Biochemist: One aspartate stands out at this site, sitting on an acidic helix with a nanobody arginine and tyrosine both reaching for it. The target is the YtzH-like protein of Bacillus taeanensis: MNKYNLKKGVHFMPINNQDKIKLLHDLLEDHQLDCCGTASECEQIARLALSLIENGQLNYETNEILSQIKEYSISGSSHAELDTHIKNNQQYLTGWVSSLDQLT

The starting nanobody is: QVQLQESGGGLVQAGGSLRLSCAASGQTSGIKFMGWFRQAPGKEREFVALISLTREYTYYADSVQGRFTISRDNAETTVYLQMNSLKPEDTAVYYCAAAERAYSPLRSGGDYWGQGTQVTVSS

Computed backbone of the complex, before any changes:
Amino acid sequence: MNKYNLKKGVHFMPINNQDKIKLLHDLLEDHQLDCCGTASECEQIARLALSLIENGQLNYETNEILSQIKEYSISGSSHAELDTHIKNNQQYLTGWVSSLDQLT
Amino acid sequence: QVQLQESGGGLVQAGGSLRLSCAASGQTSGIKFMGWFRQAPGKEREFVALISLTREYTYYADSVQGRFTISRDNAETTVYLQMNSLKPEDTAVYYCAAAERAYSPLRSGGDYWGQGTQVTVSS
């Protein structure tokens, strides 16, 4: 089945992007549910978000969400109190997790 | 209280194939991810592949994409790494890891690791 031939007014989603989005979703959900994480997780989240943006296959609104996730994660990777950073962003995390879930 | 046992390593000629196995035992009900890492002599341990046990997706390092396939056995908590088109640069000790989180092997205190199995690819 060639998923790249589905052009019905919806963005194209290669299989590699789907797995990356699912992993990104699960990483952010860990932050959302546990209210804790590590700088290494933040670096991985930022790399995944940037990779998805650079593929250039996602629509503008999705790329805006990914950019917000990237900025959150870059801030978290250098934050003196990462758990506080995660807690302070709970409303955004809830929205990002929901948006990523809808893309898969 | 999770124990991981790797098997399937060995010596193989370039272009050949190997299949690694990792059996998890103990209190495995909380494990959401299993995966493979490798460490070549003089290098840092690097990610190879992971599989979500709960959401059934896989993710691979760029260096192995298209050549390696991670899979699982639903009846037992066992994962496999099918390694095809092997190259000398794939030579390393391969470690199985299990986690309750997507990147828990990178966190202290929550990670489970096997002892490693040697893979050697001769030219």

Structural biologist: That aspartate is the target's D26, met by R55 and Y57 of CDR2. Numbering is sequential along each chain, with no antibody scheme. All the structures and outcomes here are computed predictions, and nothing has been measured.

Biochemist: Is binding better after the nanobody mutation R101D, or not?

Structural biologist: Not. It's predicted to be far worse. R101, in CDR3, forms a salt bridge with the target's D34, and the variant has no reliable pose. Aspartate probably turns that attraction into repulsion.

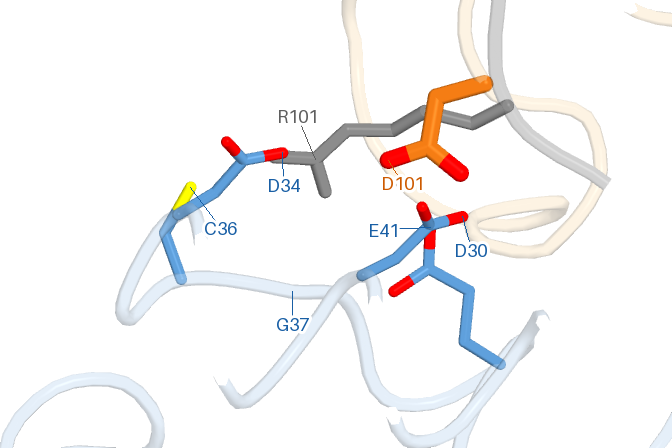
R101D overlaid on the earlier pose near target D30, D34 and E41, with the old side chain gray, the new one orange and target residues blue. The close-ups each come from a single predicted structure, whose polar contacts are dashed; the text counts only contacts that most of the models share.

Biochemist: With Y57L, does the binder hold on any differently?

Structural biologist: Yes, it's expected to lose hold badly. Y57 lies against target D19, K22 and L23 and hydrogen-bonds to D26. Leucine has neither the broad ring nor the hydroxyl, which may be why no convincing complex emerges.

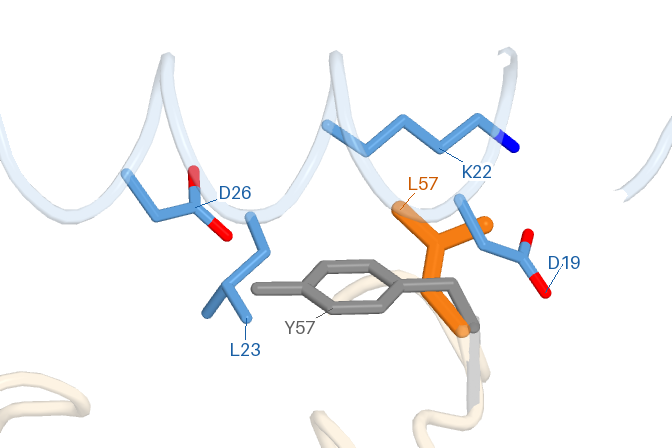
Y57L overlaid on the earlier pose, beside target D19, K22, L23 and D26.

Biochemist: How would Y59D/R101F change the interaction?

Structural biologist: It would weaken it greatly in the model, leaving the placement uncertain. Y59, in CDR2, rests on target K20, L23 and L48, a largely greasy patch unlikely to welcome aspartate. Phenylalanine also cannot replace R101's salt bridge, so either mutation could be responsible.

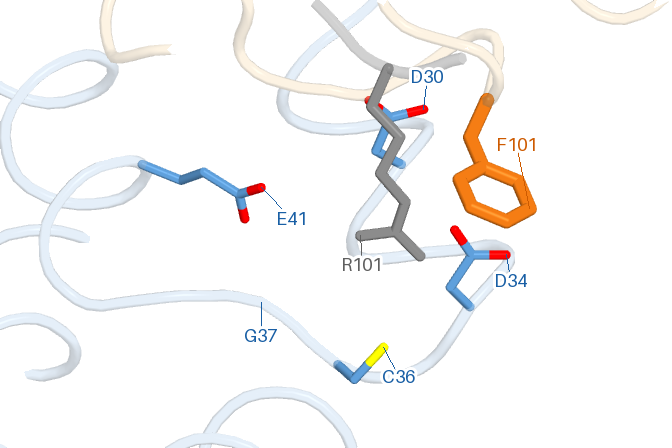
R101F overlaid on the earlier pose, near target D30, D34 and E41.

Biochemist: Is binding better after Y59L alone?

Structural biologist: Better, yes, by prediction, making this the best design so far. The pose shifts, and L59 keeps target L23 while trading K20 and L48 for F12 and P14 in a loop. Framework F47 joins it on F12, and R55 gains hydrogen bonds to target K22 and T104. A compact hydrophobic side chain seems to suit this patch.

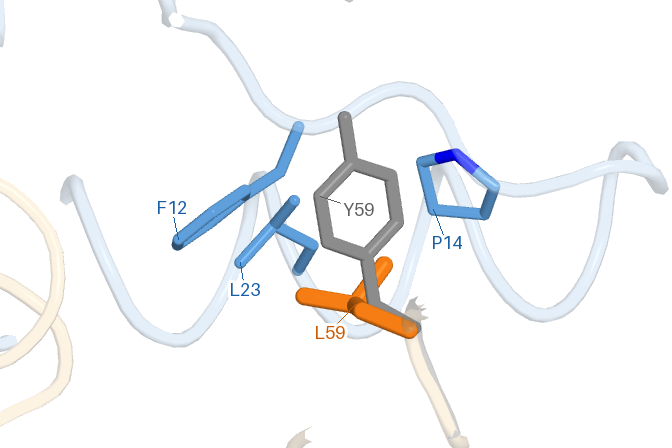
Y59L in the new pose, beside target F12, P14 and L23.

Biochemist: If we add L50F/R101D/S108N, does it hold on differently?

Structural biologist: Yes, the predicted hold is far weaker, with no dependable pose. L50 in CDR2 only grazes target F12, and S108 in CDR3 grazes Y4. R101 now bridges both target D30 and D34, so the charge reversal, already harmful alone, is the likeliest cause.

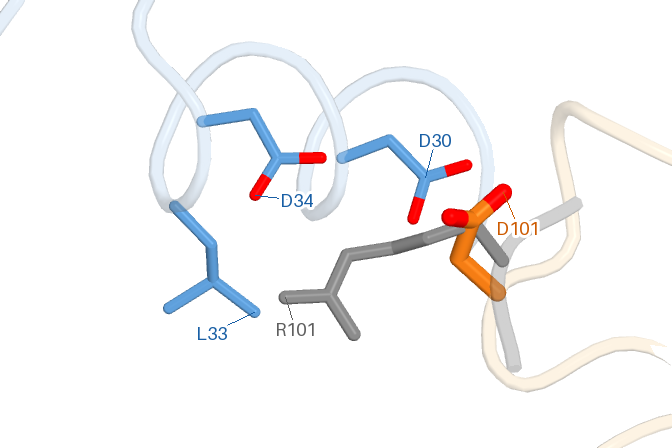
R101D overlaid on the earlier pose, near target D30, L33 and D34.

Biochemist: What would R55L/R107T/S108W do to the interaction?

Structural biologist: It would be expected to weaken it severely, and the model cannot settle on a complex. R55 pairs with the target's D26 and D101, and R107 in CDR3 with its E41. Losing both positive charges probably hurts, though the bulky tryptophan may contribute.

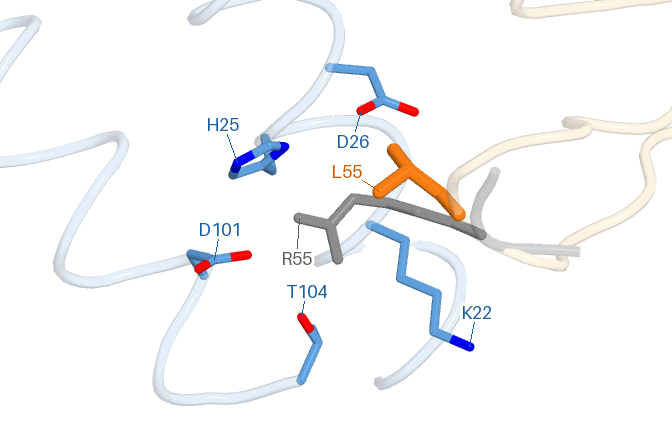
R55L overlaid on the earlier pose, among target K22, H25, D26, D101 and T104.

Biochemist: Does L59M/R101E/Y103W improve binding?

Structural biologist: No, it's computed to be much worse, without a trustworthy pose. Glutamate at 101 would face target D30 and D34, presumably repelling them. But L59's packing and the hydrogen bond from CDR3's Y103 to D34 are also at stake, so I can't separate the effects.

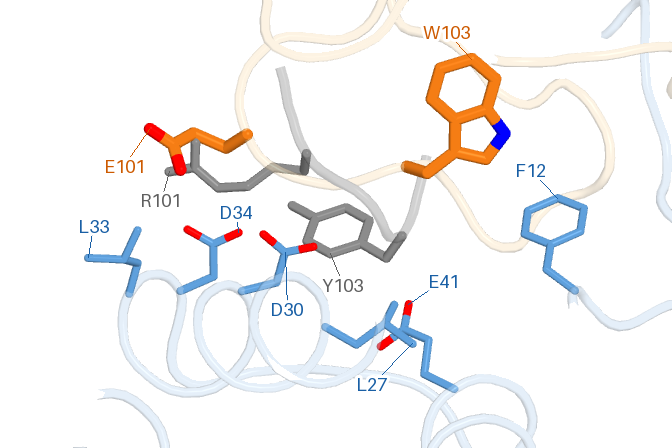
R101E/Y103W overlaid on the earlier pose, near target F12, D30, D34 and E41.

Biochemist: If we swap in L106D, does the grip change?

Structural biologist: Yes, it's predicted to loosen. This CDR3 position gives up packing on target F12 for a hydrogen bond to S40. In the shifted pose R101 gains target E41, but R55 leaves K22 and Y103 loses its backbone bond to D30. The exchange apparently costs more than it brings.

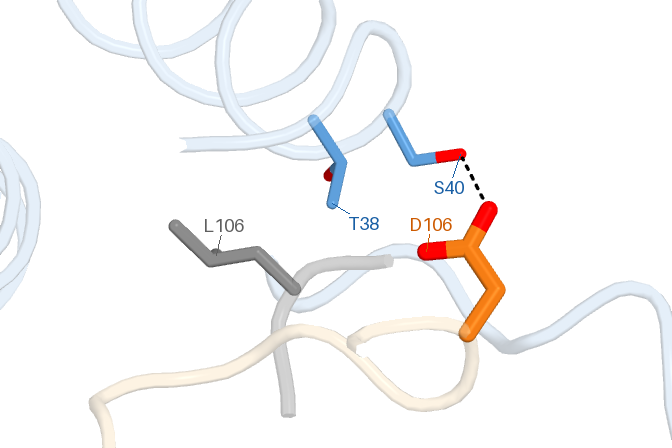
L106D in the new pose, beside target T38 and S40.

Biochemist: How would P105G/L106D change the interaction?

Structural biologist: It would weaken it, according to the prediction. Both original residues lean on target F12. Glycine merely brushes the target, while D106 sits against T38 and bonds to the S40 backbone. The pose moves and Y103 leaves target D30, so added flexibility doesn't appear to rescue the aspartate.

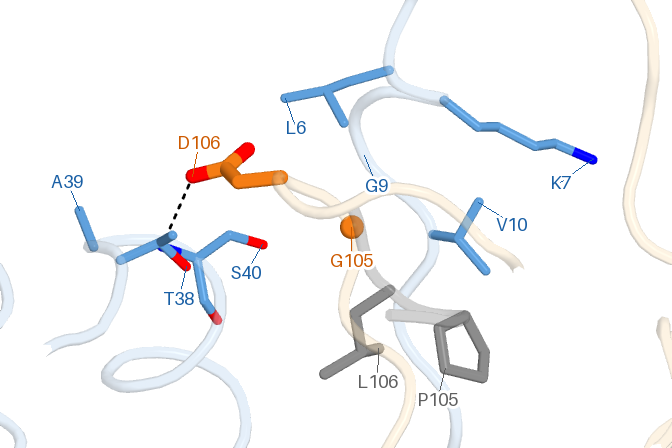
P105G/L106D in the new pose, near target V10, T38 and S40.

Biochemist: Is binding better after A99S/P105G/L106D, or not?

Structural biologist: Far better in the model, and all three carry forward in the best design so far. G105 skims target F12 and D106 hydrogen-bonds to S40. As the pose shifts, CDR1's K32 gains a salt bridge to target D30, R55 packs against D26, and L59 reaches M13.

A99S is the only difference from the previous variant, yet neither alanine nor serine there steadily touches the target. The contacts don't explain it, but serine may alter how this version of CDR3 folds.

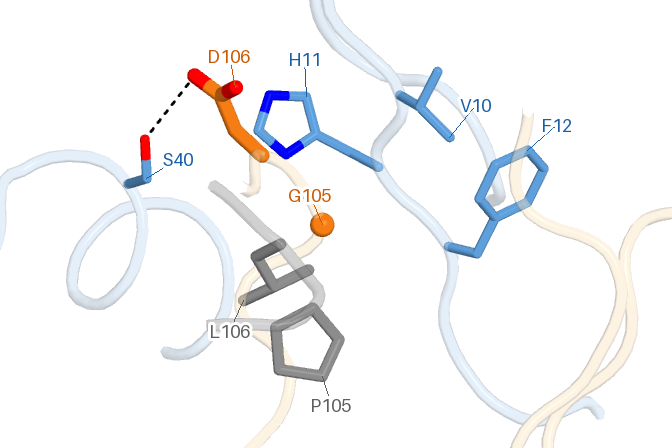
P105G/L106D in the new pose, near target V10, H11, F12 and S40.

Biochemist: With R107G, does the binder hold on any differently?

Structural biologist: Yes, its modelled hold drops sharply. R107 has no stable target contact by now, and glycine just grazes target G9. Yet the pose shifts, pulling L59 off target F12 and M13 and removing R101's packing on D30. Arginine may support the loop's shape or supply useful overall charge.

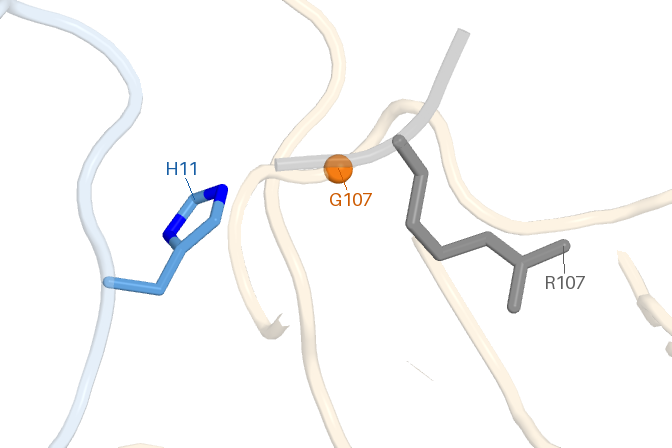
R107G in the new pose, with target H11.

Biochemist: How would R55K/R101N affect the interaction?

Structural biologist: It would weaken it greatly, with no credible pose predicted. R55 bridges the target's D26, E29 and D101, while R101 bridges D34 and E41. Lysine keeps the charge but lacks arginine's broad hydrogen-bonding head, and asparagine is short and neutral. Either loss could matter.

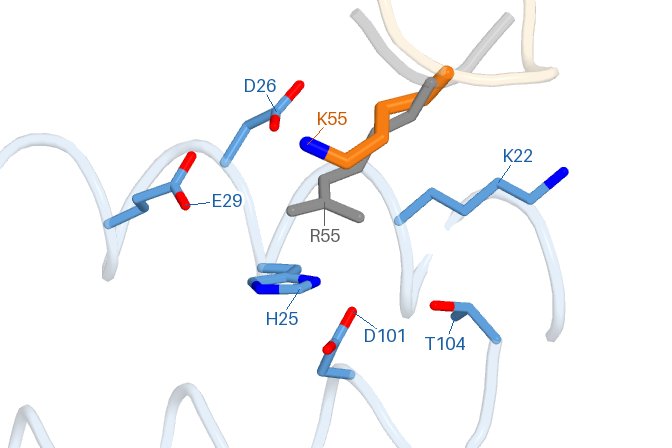
R55K overlaid on the earlier pose, among target H25, D26, E29 and D101.

Biochemist: Is R55P/Y103R any better?

Structural biologist: No, it's predicted to be far worse, and the docking becomes unreliable. Proline cannot make R55's salt bridges and may distort CDR2. The other mutation removes the ring that Y103 now rests on target F12.

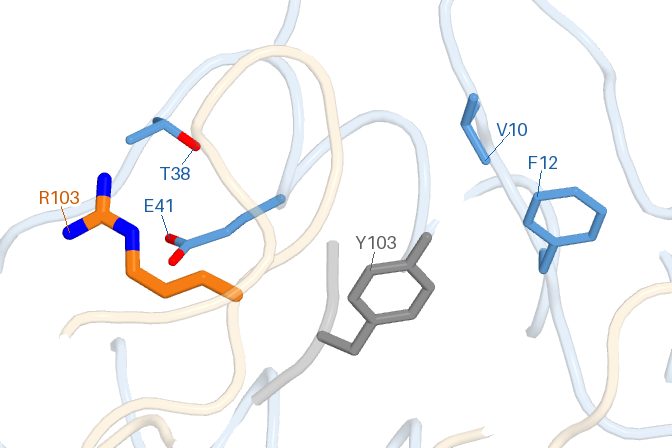
Y103R overlaid on the earlier pose, near target V10, F12, T38 and E41.

Biochemist: If we swap in E100R/S104I, does it hold on differently?

Structural biologist: Yes, it's expected to hold on better, and becomes the best design so far. Position 100 in CDR3 makes no lasting contact either way. S104 touches target S40, E41 and R47, whereas I104 only skims V10 and F12.

The gains lie elsewhere: the binder's F33 meets target L23, F37 meets V10, and L50 meets F12, though L59 loses M13. Positive charge may suit this acidic target, or isoleucine may reposition the loop. Neither mutation is tested alone.

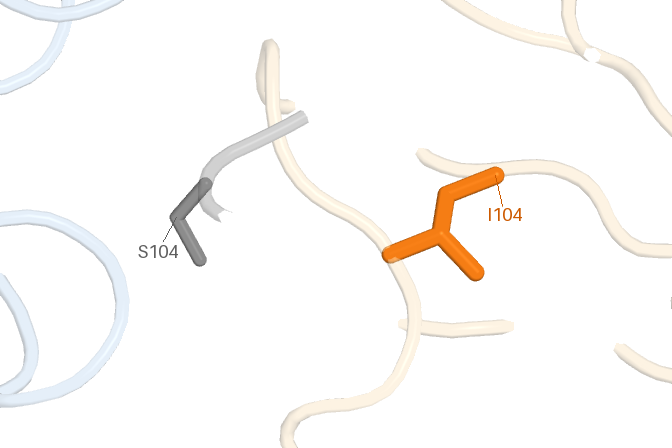
S104I in the new pose, with no target residue close enough to draw.

Biochemist: How would S108V change the interaction?

Structural biologist: It would weaken it greatly, by prediction. Serine hardly reaches target T38, and valine makes no regular contact. However, the pose shifts, F37 and L50 come off target V10 and F12, and Y103 loses its hydrogen bond to V10. Perhaps branched, nonpolar valine disturbs CDR3's conformation.

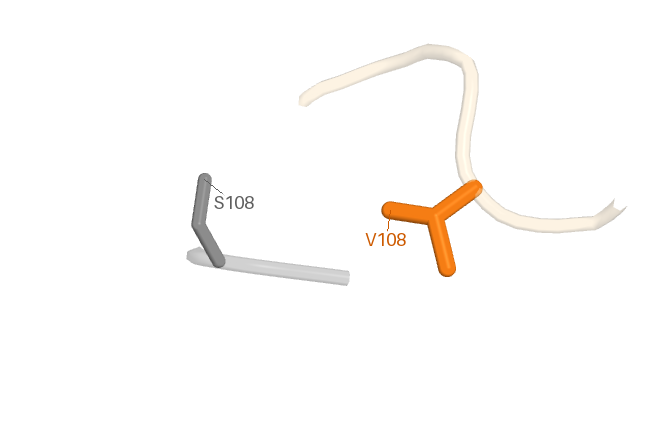
S108V in the new pose, with no target residue close enough to draw.

Biochemist: Is binding better after A102H/I104D/G105L?

Structural biologist: No, the computed result is far worse, in a different pose. A102 nestles against target D26 and L27, its backbone bonded to D30. Histidine, possibly too large there, ends up grazing E41 and Q44. D104 pairs with target R47 and L105 covers F12 and M13, apparently without compensating.

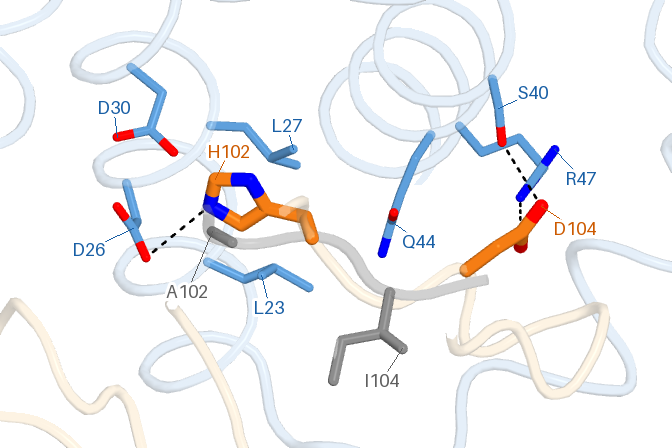
A102H/I104D, with target D26, L27, D30, Q44 and R47.

Biochemist: With F33R/A102S, does the grip change?

Structural biologist: Yes, it's predicted to slacken. Serine keeps alanine's contacts and adds hydrogen bonds to target D26 and D30. But F33, in CDR1, packs against target L23, and arginine finds no steady partner. The pose shifts, taking Y57 off L23 and L50 off F12. Lost hydrophobic packing plausibly outweighs the new bonds.

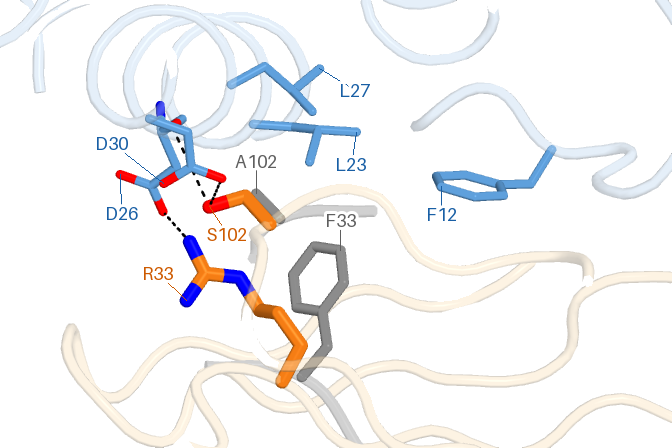
F33R/A102S, near target F12, L23, D26, L27 and D30.

Biochemist: What would F33I/D106F/S108T do to the interaction?

Structural biologist: It would weaken it in the model. Isoleucine doesn't maintain F33's contact with target L23, and phenylalanine gives up D106's hydrogen bond to T38 and packing on S40. T108 does settle against T38, but that seems too little in return.

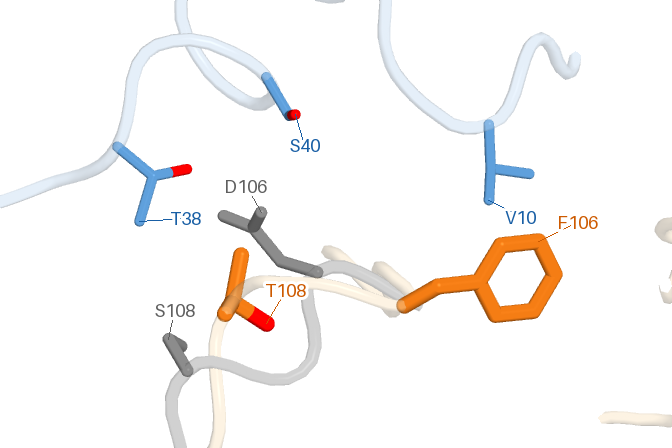
D106F/S108T, near target V10, T38 and S40.

Biochemist: Is binding better after S52P/Y103R/G105A, or not?

Structural biologist: Not. It's predicted to be far worse. S52, in CDR2, and G105 have only glancing contacts, which their replacements lose. Y103 spans target V10, F12, S40, E41 and Q44, while arginine instead bridges D34 and E41. The pose shifts, costing K32 its salt bridge and F37 its packing. Extra charge pairs may not replace that ring, although proline or alanine could also strain the loops.

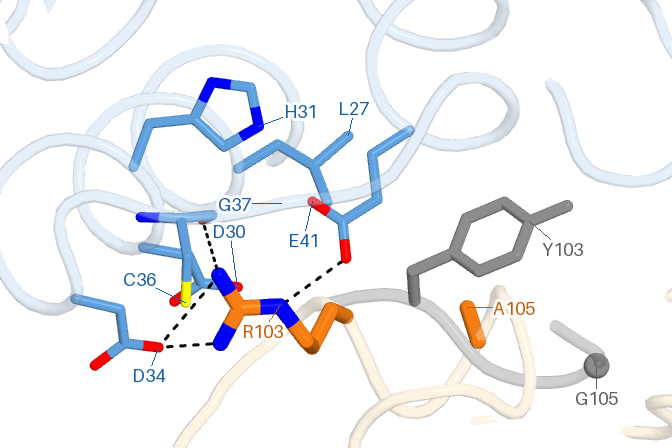
Y103R/G105A, near target D30, D34, C36 and E41.

Biochemist: Which design comes out best overall?

Structural biologist: The one carrying Y59L/A99S/E100R/S104I/P105G/L106D, with a confidently modelled interface and far better predicted binding than the start: QVQLQESGGGLVQAGGSLRLSCAASGQTSGIKFMGWFRQAPGKEREFVALISLTREYTLYADSVQGRFTISRDNAETTVYLQMNSLKPEDTAVYYCAASRRAYIGDRSGGDYWGQGTQVTVSS

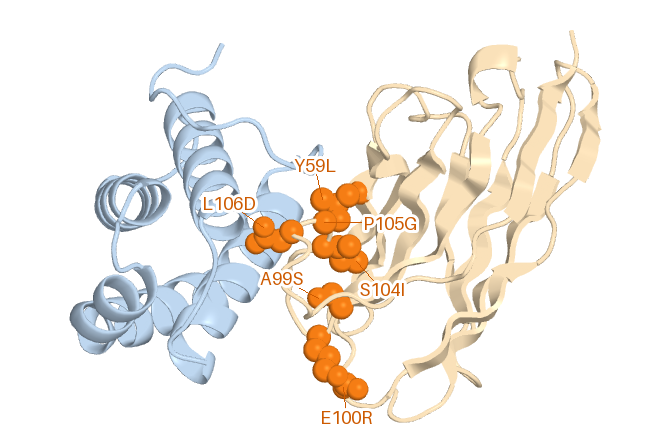
The final complex, with the target pale blue, the binder pale orange and side chains that differ from the start as orange spheres.

Biochemist: So what does this target want from a binder?

Structural biologist: The predictions favor positive side chains facing its acids: the binder's R55 against D26 and D101, R101 against D34 and E41, and K32 against D30. They also favor hydrophobic cover for target V10, F12, P14 and L23, supplied by F33, F37, F47, L50 and a leucine at 59.

Tyrosine, offering both a ring and a hydroxyl, suits 57 and apparently 103, while 102 seems best kept small. D106 bonds to target T38, but is favored only alongside S99 and G105.

The predictions argue against acids at 101, leucine at 57, and trading hydrophobic packing for extra polar contacts. They also discourage glycine at 107 and valine at 108, where residues that scarcely meet the target may still hold CDR3 in shape.